# Fitting a minibinder to a helical patch on a PadR regulator

How can one small protein cover exposed aromatic rings, fit closely over a glycine and a proline, and also satisfy the hydroxyl groups and arginines beside them? That was the problem posed by this site on a Streptomyces protein containing a PadR transcription regulator N-terminal domain. Burying nonpolar surface is generally favorable, but polar groups buried along with it lose their water and need new partners.

The structures and binding effects reported here all came from prediction, not from measurement.

Target sequence: MRLTTPTRTVLLTLLEDPSRAHYGLEICEKTGLFSGTVYPVLARLEKYGWLESAWETTQEPDDGGAGLARPRRHYYRFTATGAAEARAELARRAQRGCGPWYVPEGGT

Starting minibinder, 70 residues: MSKEEIYEILKPILGEDNAQQFVENLAMYEPELYDIFADALSSGKNPEDVVRIFEETSDKEEIRRRIAAL

Here is the predicted structure of the unmutated complex.
């Protein structure tokens, strides 16, 4: 798995509460990354098998939105093994270098 | 280029649902970045390369520079 700086940032954010489902915009807010960065990261993590996603299933009646029809939100959560695999990869990278993925190009 | 055209291009790259989220949220919340993305595709830039640039950096000026270099 390629752990770019945005990818690591997203993973660490999700790992703070690994059993919860997260909306994409929530992840943007917590990480400070543009949605244009976050969604490709989430897509790659899902394709890799660490995340799964679904449209919200609000249990609202199918035509019973007496309120405003808001856009359905897409949420992401770790798969059954995804959190453990992500932690293992982050730890393996930390042991190999002076820090995981932390940045050869951008050590502050 | 229309949102629907962009969506169809991104489906094989991001998957159907993620492509929808990408396009909708970029257009709604980051319209300058949406325009950068749409213009890059209209200019014939490789969509996979443009997506990779967006994935790798969250800085508008860096995104512009990298797309121009494609």
């Amino acid at each position: 798995m390629r752990l770019t700086t945005p990818t690591r940032t997203v993973l660490l954010t999700l790992l703070e509460d690994p059993s919860r489902a997260h909306y994409g915009l929530e992840i943007c807010e917590k990480t400070g990354l543009f949605s244009g960065t976050v969604y490709p990261v989430l897509a790659r993590l899902e394709k890799y098998g660490w995340l799964e996603s679904a449209w919200e299933t609000t249990q609202e009646p199918d035509d019973g939105g007496a309120g405003l029809a808001r856009p359905r939100r897409h949420y992401y959560r770790f798969t059954a093994t995804g959190a453990a695999e992500a932690r293992a990869e982050l730890a393996r990278r930390a042991q190999r270098g002076c820090g995981p993925w932390y940045v050869p190009e951008g050590g502050t | 280029m229309s949102k629907e055209e962009i969506y169809e291009i991104l489906k094989p790259i991001l998957g159907e649902d993620n492509a929808q989220q990408f396009v909708e949220n970029l257009a709604m919340y980051e319209p300058e970045l949406y325009d950068i993305f749409a213009d890059a595709l209209s200019s014939g830039k490789n969509p996979e390369d443009v997506v990779r640039i967006f994935e790798e950096t969250s800085d508008k000026e860096e995104i512009r520079r990298r797309i121009a270099a494609l």

In the starting model, the binder's second helix lay across target Tyr39, Trp55 and His74. Its fourth helix faced target Pro40, Arg2 and Arg44, and two loops met the target stretch from Leu33 to Thr37. Each variant was made from the best design so far, called the incumbent, and compared with it. All mutations were in the binder.

## Gln21 to Met, Glu55 to Ala

Methionine in place of Gln21, with alanine in place of Glu55, left the design a stronger predicted binder.

On helix 2, Gln21 had rested against target Tyr39, Trp55 and His74 and hydrogen-bonded to the tyrosine. Methionine gave up that bond but kept all three neighbors, whose rings suit its flexible, sulfur-containing chain. On helix 4, Glu55 had formed salt bridges with target Arg2 and Arg44 while lying against Pro40 and Val41, whereas alanine only grazed the surface. Removing a charge from beside nonpolar residues may have repaid the lost bridges, but neither mutation was tested alone. Both were carried forward.

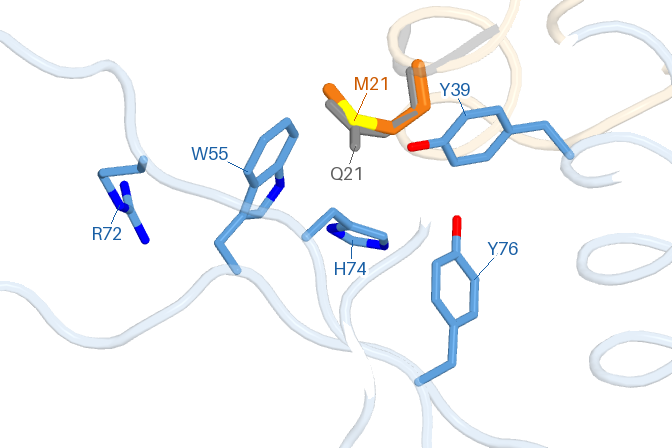
Methionine in place of Gln21 near target Tyr39, Trp55 and His74, with the old side chain gray, the new one orange and target residues blue. These views use one predicted model apiece and draw its polar contacts as dashes; some don't hold up in repeat predictions, and the text doesn't count them.

## Glu30 to Lys, Leu33 to Met

Our model suggested that lysine in place of Glu30, with methionine in place of Leu33, severely hindered recognition of the target.

From its loop, Glu30 had hydrogen-bonded to target Ser35 and to the backbone of Ser35 and Gly36. Binder Leu33, on helix 3, had touched target Phe34. The variant could not be placed reliably, so its contacts were unknown. Lysine cannot accept hydrogen bonds as a carboxylate does, which is a plausible cause, although the methionine may have contributed. The incumbent stayed.

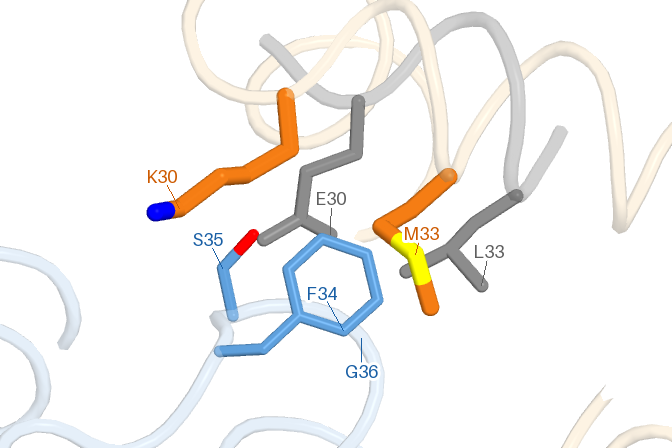
Lysine in place of Glu30 and methionine in place of binder Leu33, beside target Phe34, Ser35 and Gly36.

## Ala55 to Ser

When serine in place of Ala55 was modeled, the complex was essentially unaffected.

Both residues made only glancing contact with target Thr4, Pro6, Thr37, Pro40 and Val41. The added hydroxyl found no hydrogen-bond partner on the target and was apparently small enough to be tolerated. Alanine was retained.

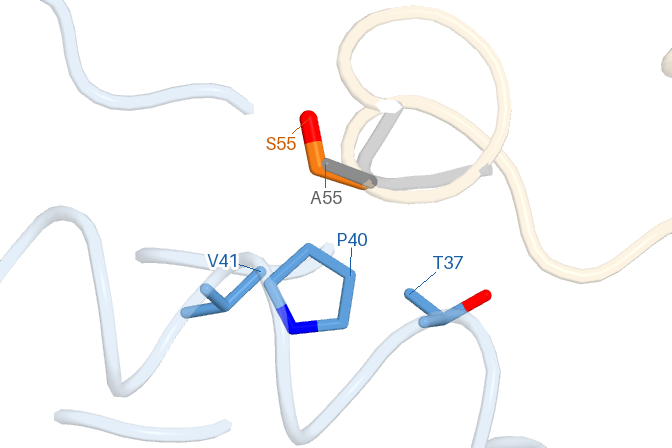
Serine in place of Ala55, near target Thr37, Pro40 and Val41.

## Leu14 to Arg

Arginine in place of Leu14 made the design a far weaker predicted binder.

Leu14, on helix 1, had sat against target Pro40 and Ala43, whose small nonpolar side chains offer nothing to a charge. No dependable bound structure emerged with arginine, probably because a long, charged group fitted this patch poorly. Leucine stayed.

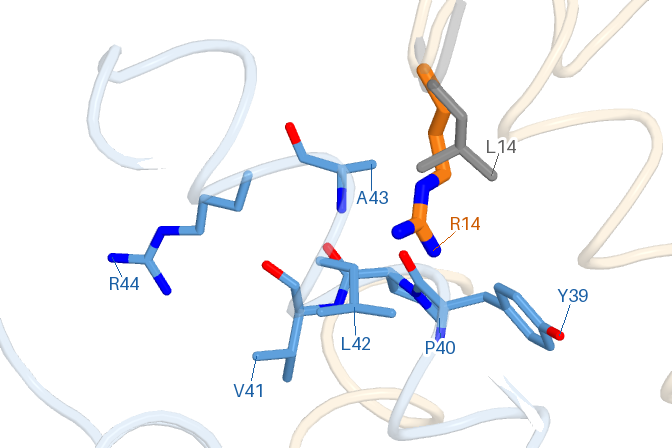
Arginine in place of Leu14, overlaid on the earlier design's pose near target Pro40, Ala43 and Arg44.

## Leu14 to Tyr, Leu33 to Trp, Ala55 to Lys, Asp59 to Trp

This variant combined tyrosine in place of Leu14, tryptophan in place of Leu33, lysine in place of Ala55 and tryptophan in place of Asp59. The model suggested that recognition suffered greatly.

The leucines had covered target Pro40, Ala43 and Phe34, while Ala55 and the loop residue Asp59 had only brushed the target. Every replacement was larger, so crowding was a reasonable suspicion, but the modeled arrangement was too uncertain to locate any clash. None was kept.

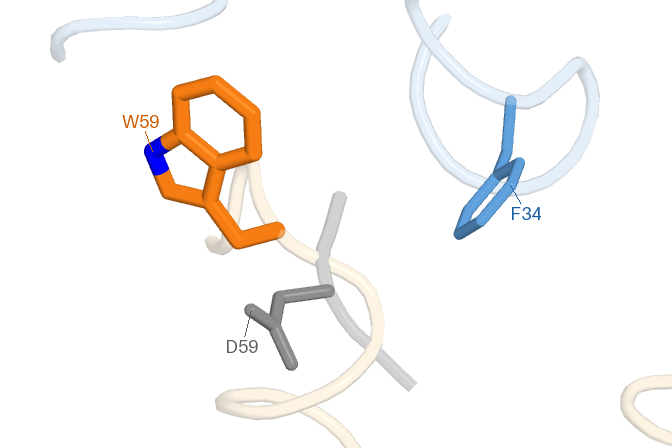
Tryptophan in place of Asp59, overlaid on the earlier design's pose beside target Phe34.

## Leu14 to Lys

When lysine in place of Leu14 was modeled, the complex was strongly destabilized.

Like the arginine variant, this one had no trustworthy placement. Two separate positive residues had now fared badly opposite target Pro40 and Ala43, suggesting that a hydrocarbon stem with a charged tip could not stand in for leucine's compact branch. The incumbent was unchanged.

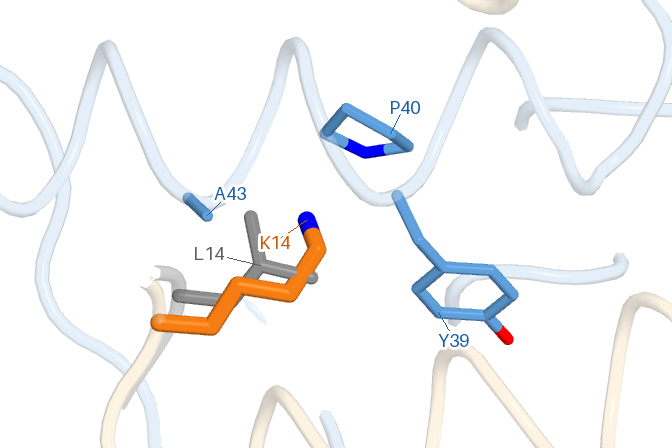
Lysine in place of Leu14, superimposed on the earlier design's pose near target Tyr39, Pro40 and Ala43.

## Asn25 to Val, Glu56 to Asp

Valine in place of Asn25, with aspartate in place of Glu56, left an about equally good predicted binder.

On helix 2, valine leaned on target Tyr39 as asparagine had. On helix 4, Glu56 had skimmed target Arg2, Thr4 and Pro6, whereas the shorter aspartate formed a salt bridge with Arg44. Either the bridge was worth little in this setting or the valine offset it. Neither mutation was adopted.

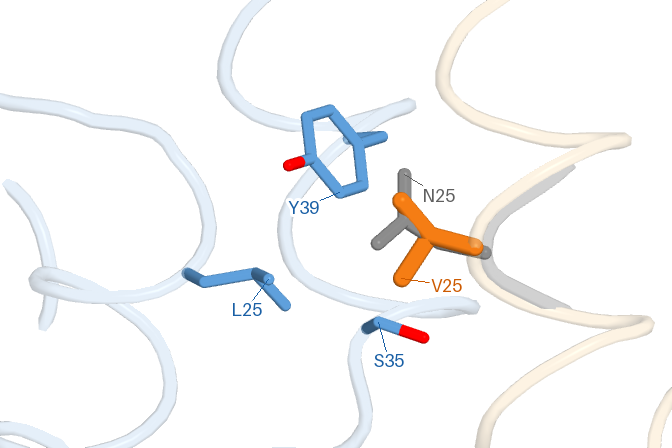
Valine in place of Asn25, near target Leu25, Ser35 and Tyr39.

## Asn25 to Asp

Our model suggested that aspartate in place of Asn25 enhanced recognition of the target.

Aspartate kept the contact with target Tyr39, added a hydrogen bond to it and also touched target Leu25. A carboxylate is nearly the size of an amide but is a stronger acceptor for a tyrosine hydroxyl. That gain seemingly outweighed the loss of binder Glu30's bond to the target Gly36 backbone. This variant became the incumbent.

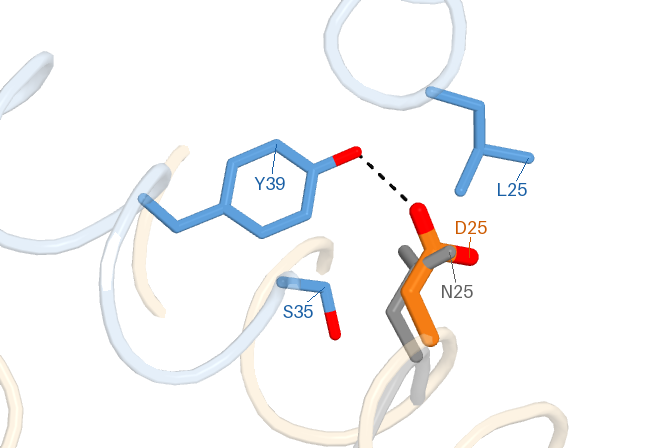
Aspartate in place of Asn25, near target Leu25, Ser35 and Tyr39.

## Leu26 to Phe, Leu33 to Tyr

When phenylalanine in place of Leu26 and tyrosine in place of Leu33 were modeled, the complex was greatly destabilized.

Leu26, on helix 2, had lightly touched target Ser35 and Gly36, and binder Leu33 had met target Phe34. Rigid rings might have prevented a close approach to this stretch, but the prediction gave no credible geometry with which to check. Both mutations were discarded.

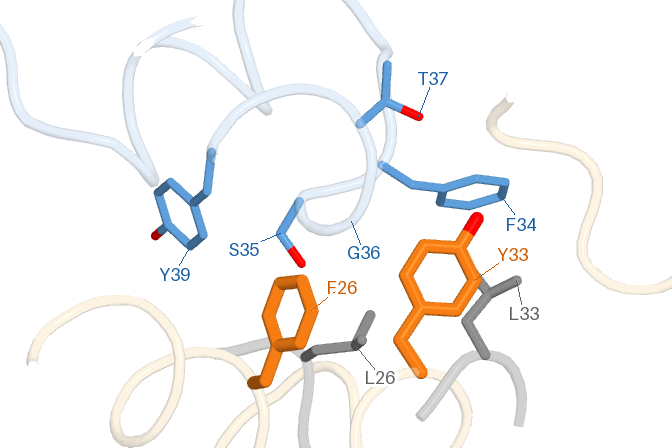
Phenylalanine in place of Leu26 and tyrosine in place of binder Leu33, near target Phe34, Ser35 and Gly36.

## Asp17 to Glu, Leu26 to Met, Leu33 to Tyr, Ala55 to Val

Glutamate in place of Asp17, methionine in place of Leu26, tyrosine in place of Leu33 and valine in place of Ala55 together left a much weaker predicted binder.

Asp17, on helix 2, had hydrogen-bonded to target Trp55 and lain against His74, an arrangement that one extra methylene could upset. Tyrosine again brought a ring to binder position 33, and valine added bulk facing target Pro40 and Val41. With four changes and no settled binding mode, the cause remained open. The incumbent stood.

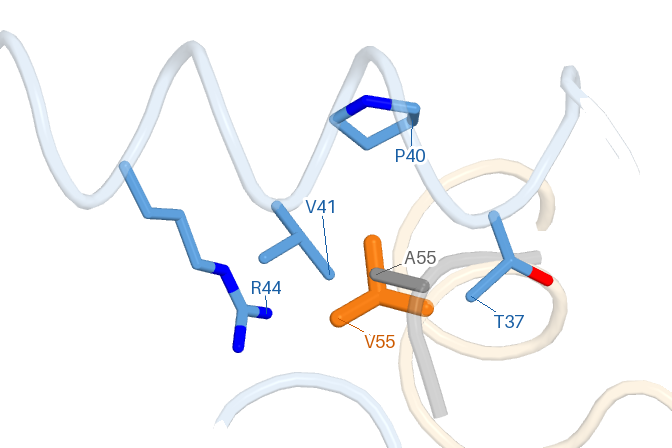
Valine in place of Ala55, near target Thr37, Pro40, Val41 and Arg44.

## Leu14 to Phe, Asp25 to Phe, Glu30 to Tyr, Glu56 to Asp

This variant carried phenylalanine in place of both Leu14 and Asp25, tyrosine in place of Glu30 and aspartate in place of Glu56. Predicted recognition fell sharply.

Two carboxylates that had hydrogen-bonded to target Tyr39 and Ser35 gave way to rings, as did the leucine facing target Pro40. Losing those bonds while adding bulk could account for the result, although the new contacts could not be established. Nothing was carried forward.

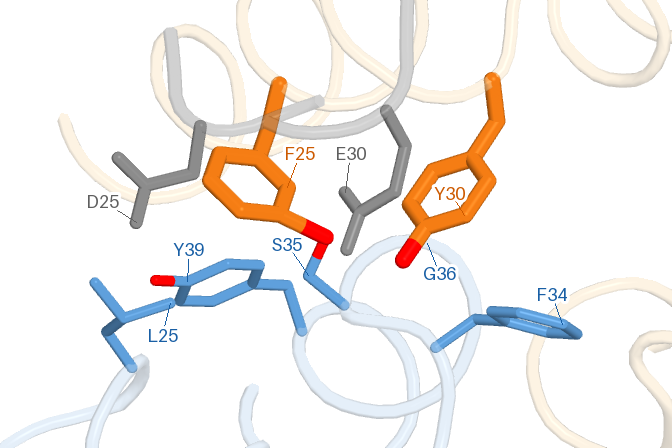
Phenylalanine in place of Asp25 and tyrosine in place of Glu30, near target Leu25, Phe34, Ser35 and Tyr39.

## Glu30 to Gln, Glu56 to Asp

When glutamine in place of Glu30 and aspartate in place of Glu56 were modeled, the complex was destabilized.

Glutamine still touched target Phe34 and bonded to the Ser35 side chain, but lost the bond to that serine's backbone. Aspartate, like the glutamate before it, only grazed target Thr4 and Pro6, and formed no salt bridge this time. Binder Ser58 gained contact with target Phe34. The contacts pointed tentatively to position 30, where an amide offers one accepting oxygen and a carboxylate two. The pair was dropped.

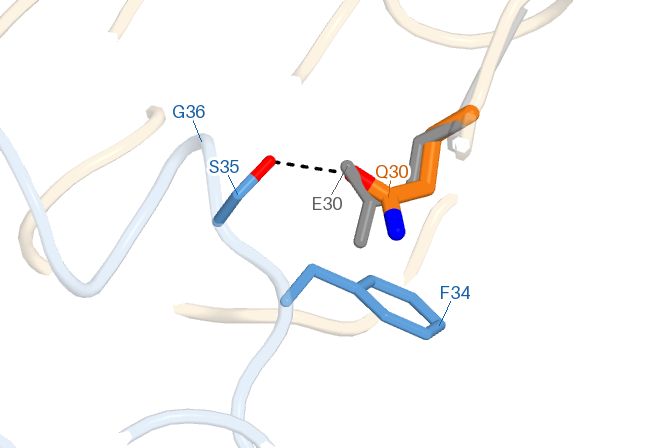
Glutamine in place of Glu30, beside target Phe34, Ser35 and Gly36.

## Ser58 to Asn

Asparagine in place of Ser58 left the design a weaker predicted binder.

In the loop after helix 4, serine had touched target Leu33 and hydrogen-bonded to both Thr37 and the Phe34 backbone. Asparagine added packing against Phe34 but lost the Thr37 bond. That loss may have outweighed both the packing and a new salt bridge between binder Glu56 and target Arg2. The incumbent kept its serine.

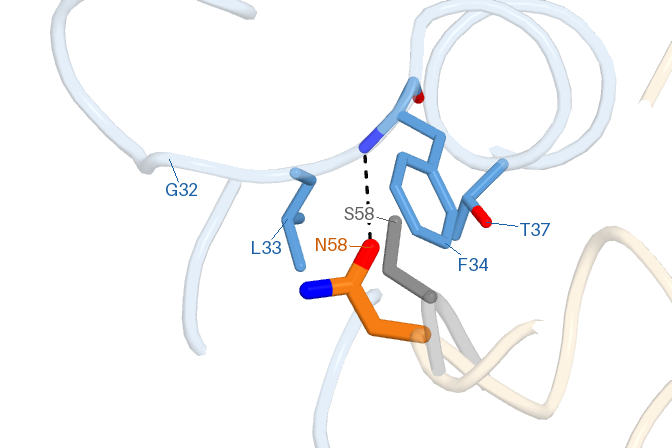
Asparagine in place of Ser58, near target Leu33, Phe34 and Thr37.

## Asp25 to Tyr, Leu26 to Ala

Our model suggested that tyrosine in place of Asp25, with alanine in place of Leu26, greatly hindered recognition.

Tyrosine lay against target Leu25 and Ser35 but abandoned Tyr39, hydrogen bond included. Binder Tyr29 also lost its contact with target Leu25, perhaps displaced by the new ring. Alanine scarcely reached target Ser35 and no longer brushed Gly36. Helix 2 thus appeared less well seated, though the two effects could not be separated. Neither mutation was kept.

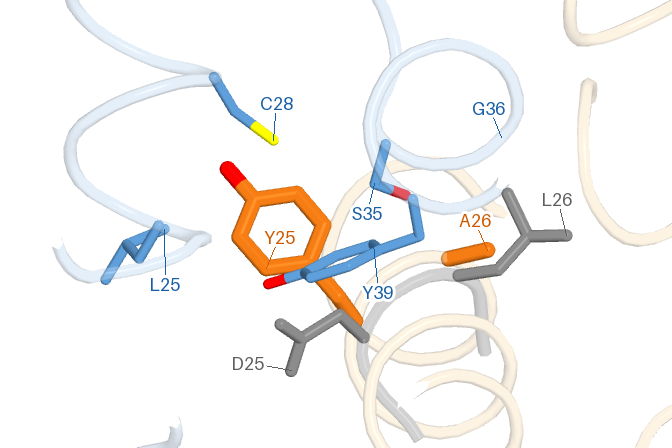
Tyrosine in place of Asp25 and alanine in place of Leu26, near target Leu25, Ser35, Gly36 and Tyr39.

## Leu14 to Lys, Met21 to Trp, Leu26 to Tyr, Glu56 to Leu

When lysine in place of Leu14, tryptophan in place of Met21, tyrosine in place of Leu26 and leucine in place of Glu56 were modeled, the complex was severely destabilized.

No reliable interface was obtained. Lys14 had been very damaging alone and may have sufficed here. The other mutations put large rings opposite target Tyr39 and Gly36 and removed an acid near target Thr4, with unknown individual effects. The incumbent remained.

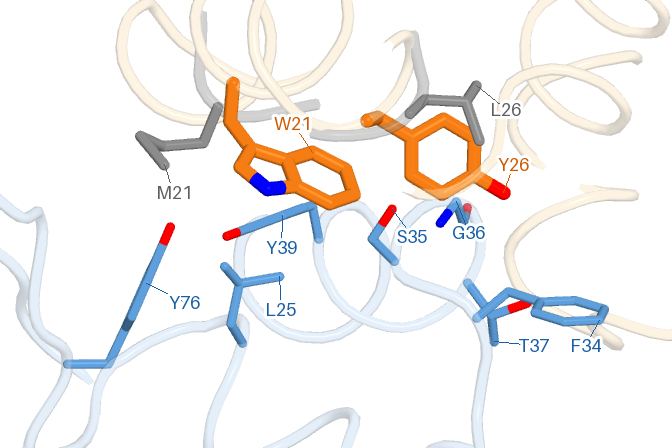
Tryptophan in place of Met21 and tyrosine in place of Leu26, overlaid on the earlier design's pose near target Ser35, Gly36, Tyr39 and Tyr76.

## Leu26 to Thr, Glu56 to Asp, Ser58 to Asn, Ile63 to Lys

Threonine in place of Leu26, aspartate in place of Glu56, asparagine in place of Ser58 and lysine in place of Ile63 together left a stronger predicted binder.

Where leucine had hardly engaged, the small, polar Thr26 nestled against target Gly36 and hydrogen-bonded to its backbone and to Ser35. Asp56 turned a glancing contact into packing against target Thr4 and a salt bridge with Arg44. Asn58 now bonded to both target Thr37 and the Phe34 backbone. On helix 5, Lys63 also bonded to target Thr37, where isoleucine had made no consistent contact.

Elsewhere, binder Glu30 regained its bond to target Gly36, and binder Ala55 settled onto target Pro40 and Val41. In exchange, binder Val51 left that proline, and the backbones of binder Phe54 and Thr57 released target Thr37. Asn58 had been unfavorable alone, so its value may have depended on its neighbors. All four mutations entered the incumbent.

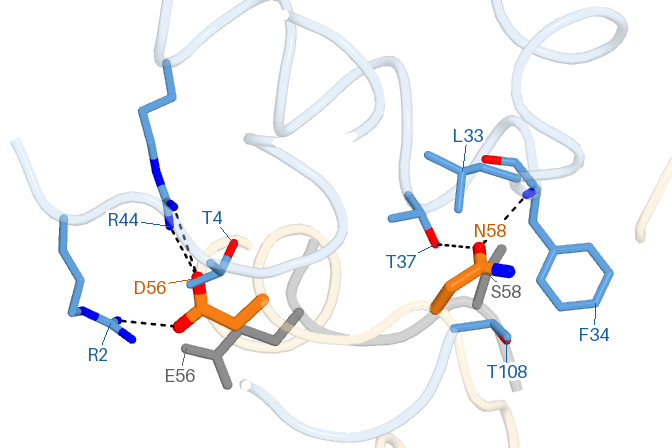
Asparagine in place of Ser58 and aspartate in place of Glu56, with target Thr4, Phe34, Thr37 and Arg44.

## Asp56 to Glu

Our model suggested that glutamate in place of Asp56 strongly hindered recognition of the target.

This reversal isolated one of the preceding four mutations. Despite its identical charge, glutamate held neither target Arg44 nor Thr4, and binder Ala55 lost its contact with target Val41. The shorter acid apparently positioned its carboxylate better in this background, although earlier variants containing it had brought no gain. Aspartate stayed.

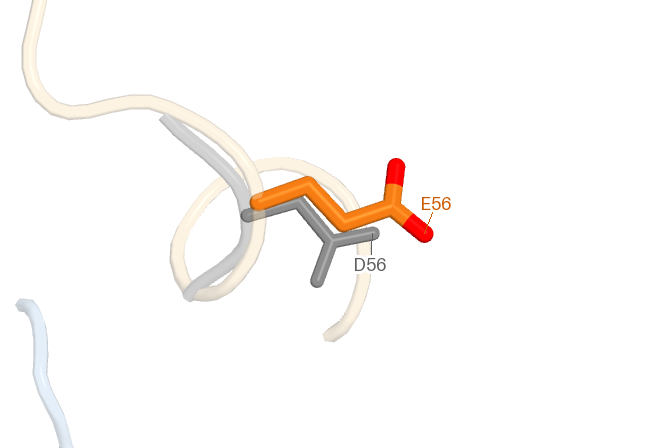
Glutamate in place of Asp56, with the old binder laid onto the new pose and no target residue close enough to be drawn.

## The resulting design and what the target wants

The best design overall carried Met21, Asp25, Thr26, Ala55, Asp56, Asn58 and Lys63, and was predicted to be a far better binder than the start, with a confidently modeled interface.

Final sequence: MSKEEIYEILKPILGEDNAQMFVEDTAMYEPELYDIFADALSSGKNPEDVVRIFADTNDKEEKRRRIAAL

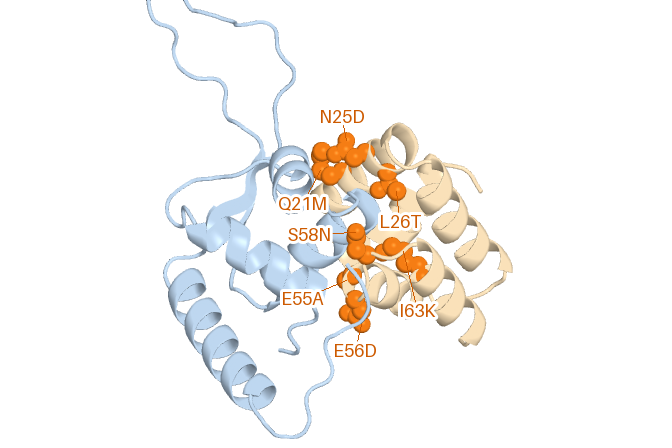
The whole final complex, with the target pale blue, the binder pale orange and side chains that differ from the start shown as orange spheres.

The predictions favored a binder that met the target's Phe34 to Thr37 stretch with hydrogen bonds: a carboxylate at binder position 30, supported by Thr26, Asn58 and Lys63, which were favorable as part of a group. They also favored short acids at binder positions 25 and 56, facing target Tyr39 and Arg44 respectively, the latter paying off only alongside that group.

Around these polar contacts, the preferred binder had leucines at 14 and 33, methionine at 21 among the target's rings, and a small residue at 55. Binder Asp17, Asn18, Gln20, Phe22, Tyr29 and Phe54 also carried the modeled interface, but were never varied alone. The predictions argued against a positive charge at 14, a longer acid at 56 in the final setting and, from combined mutations only, against removing the carboxylate at 30 or placing aromatic rings at 14, 25, 26 or 33.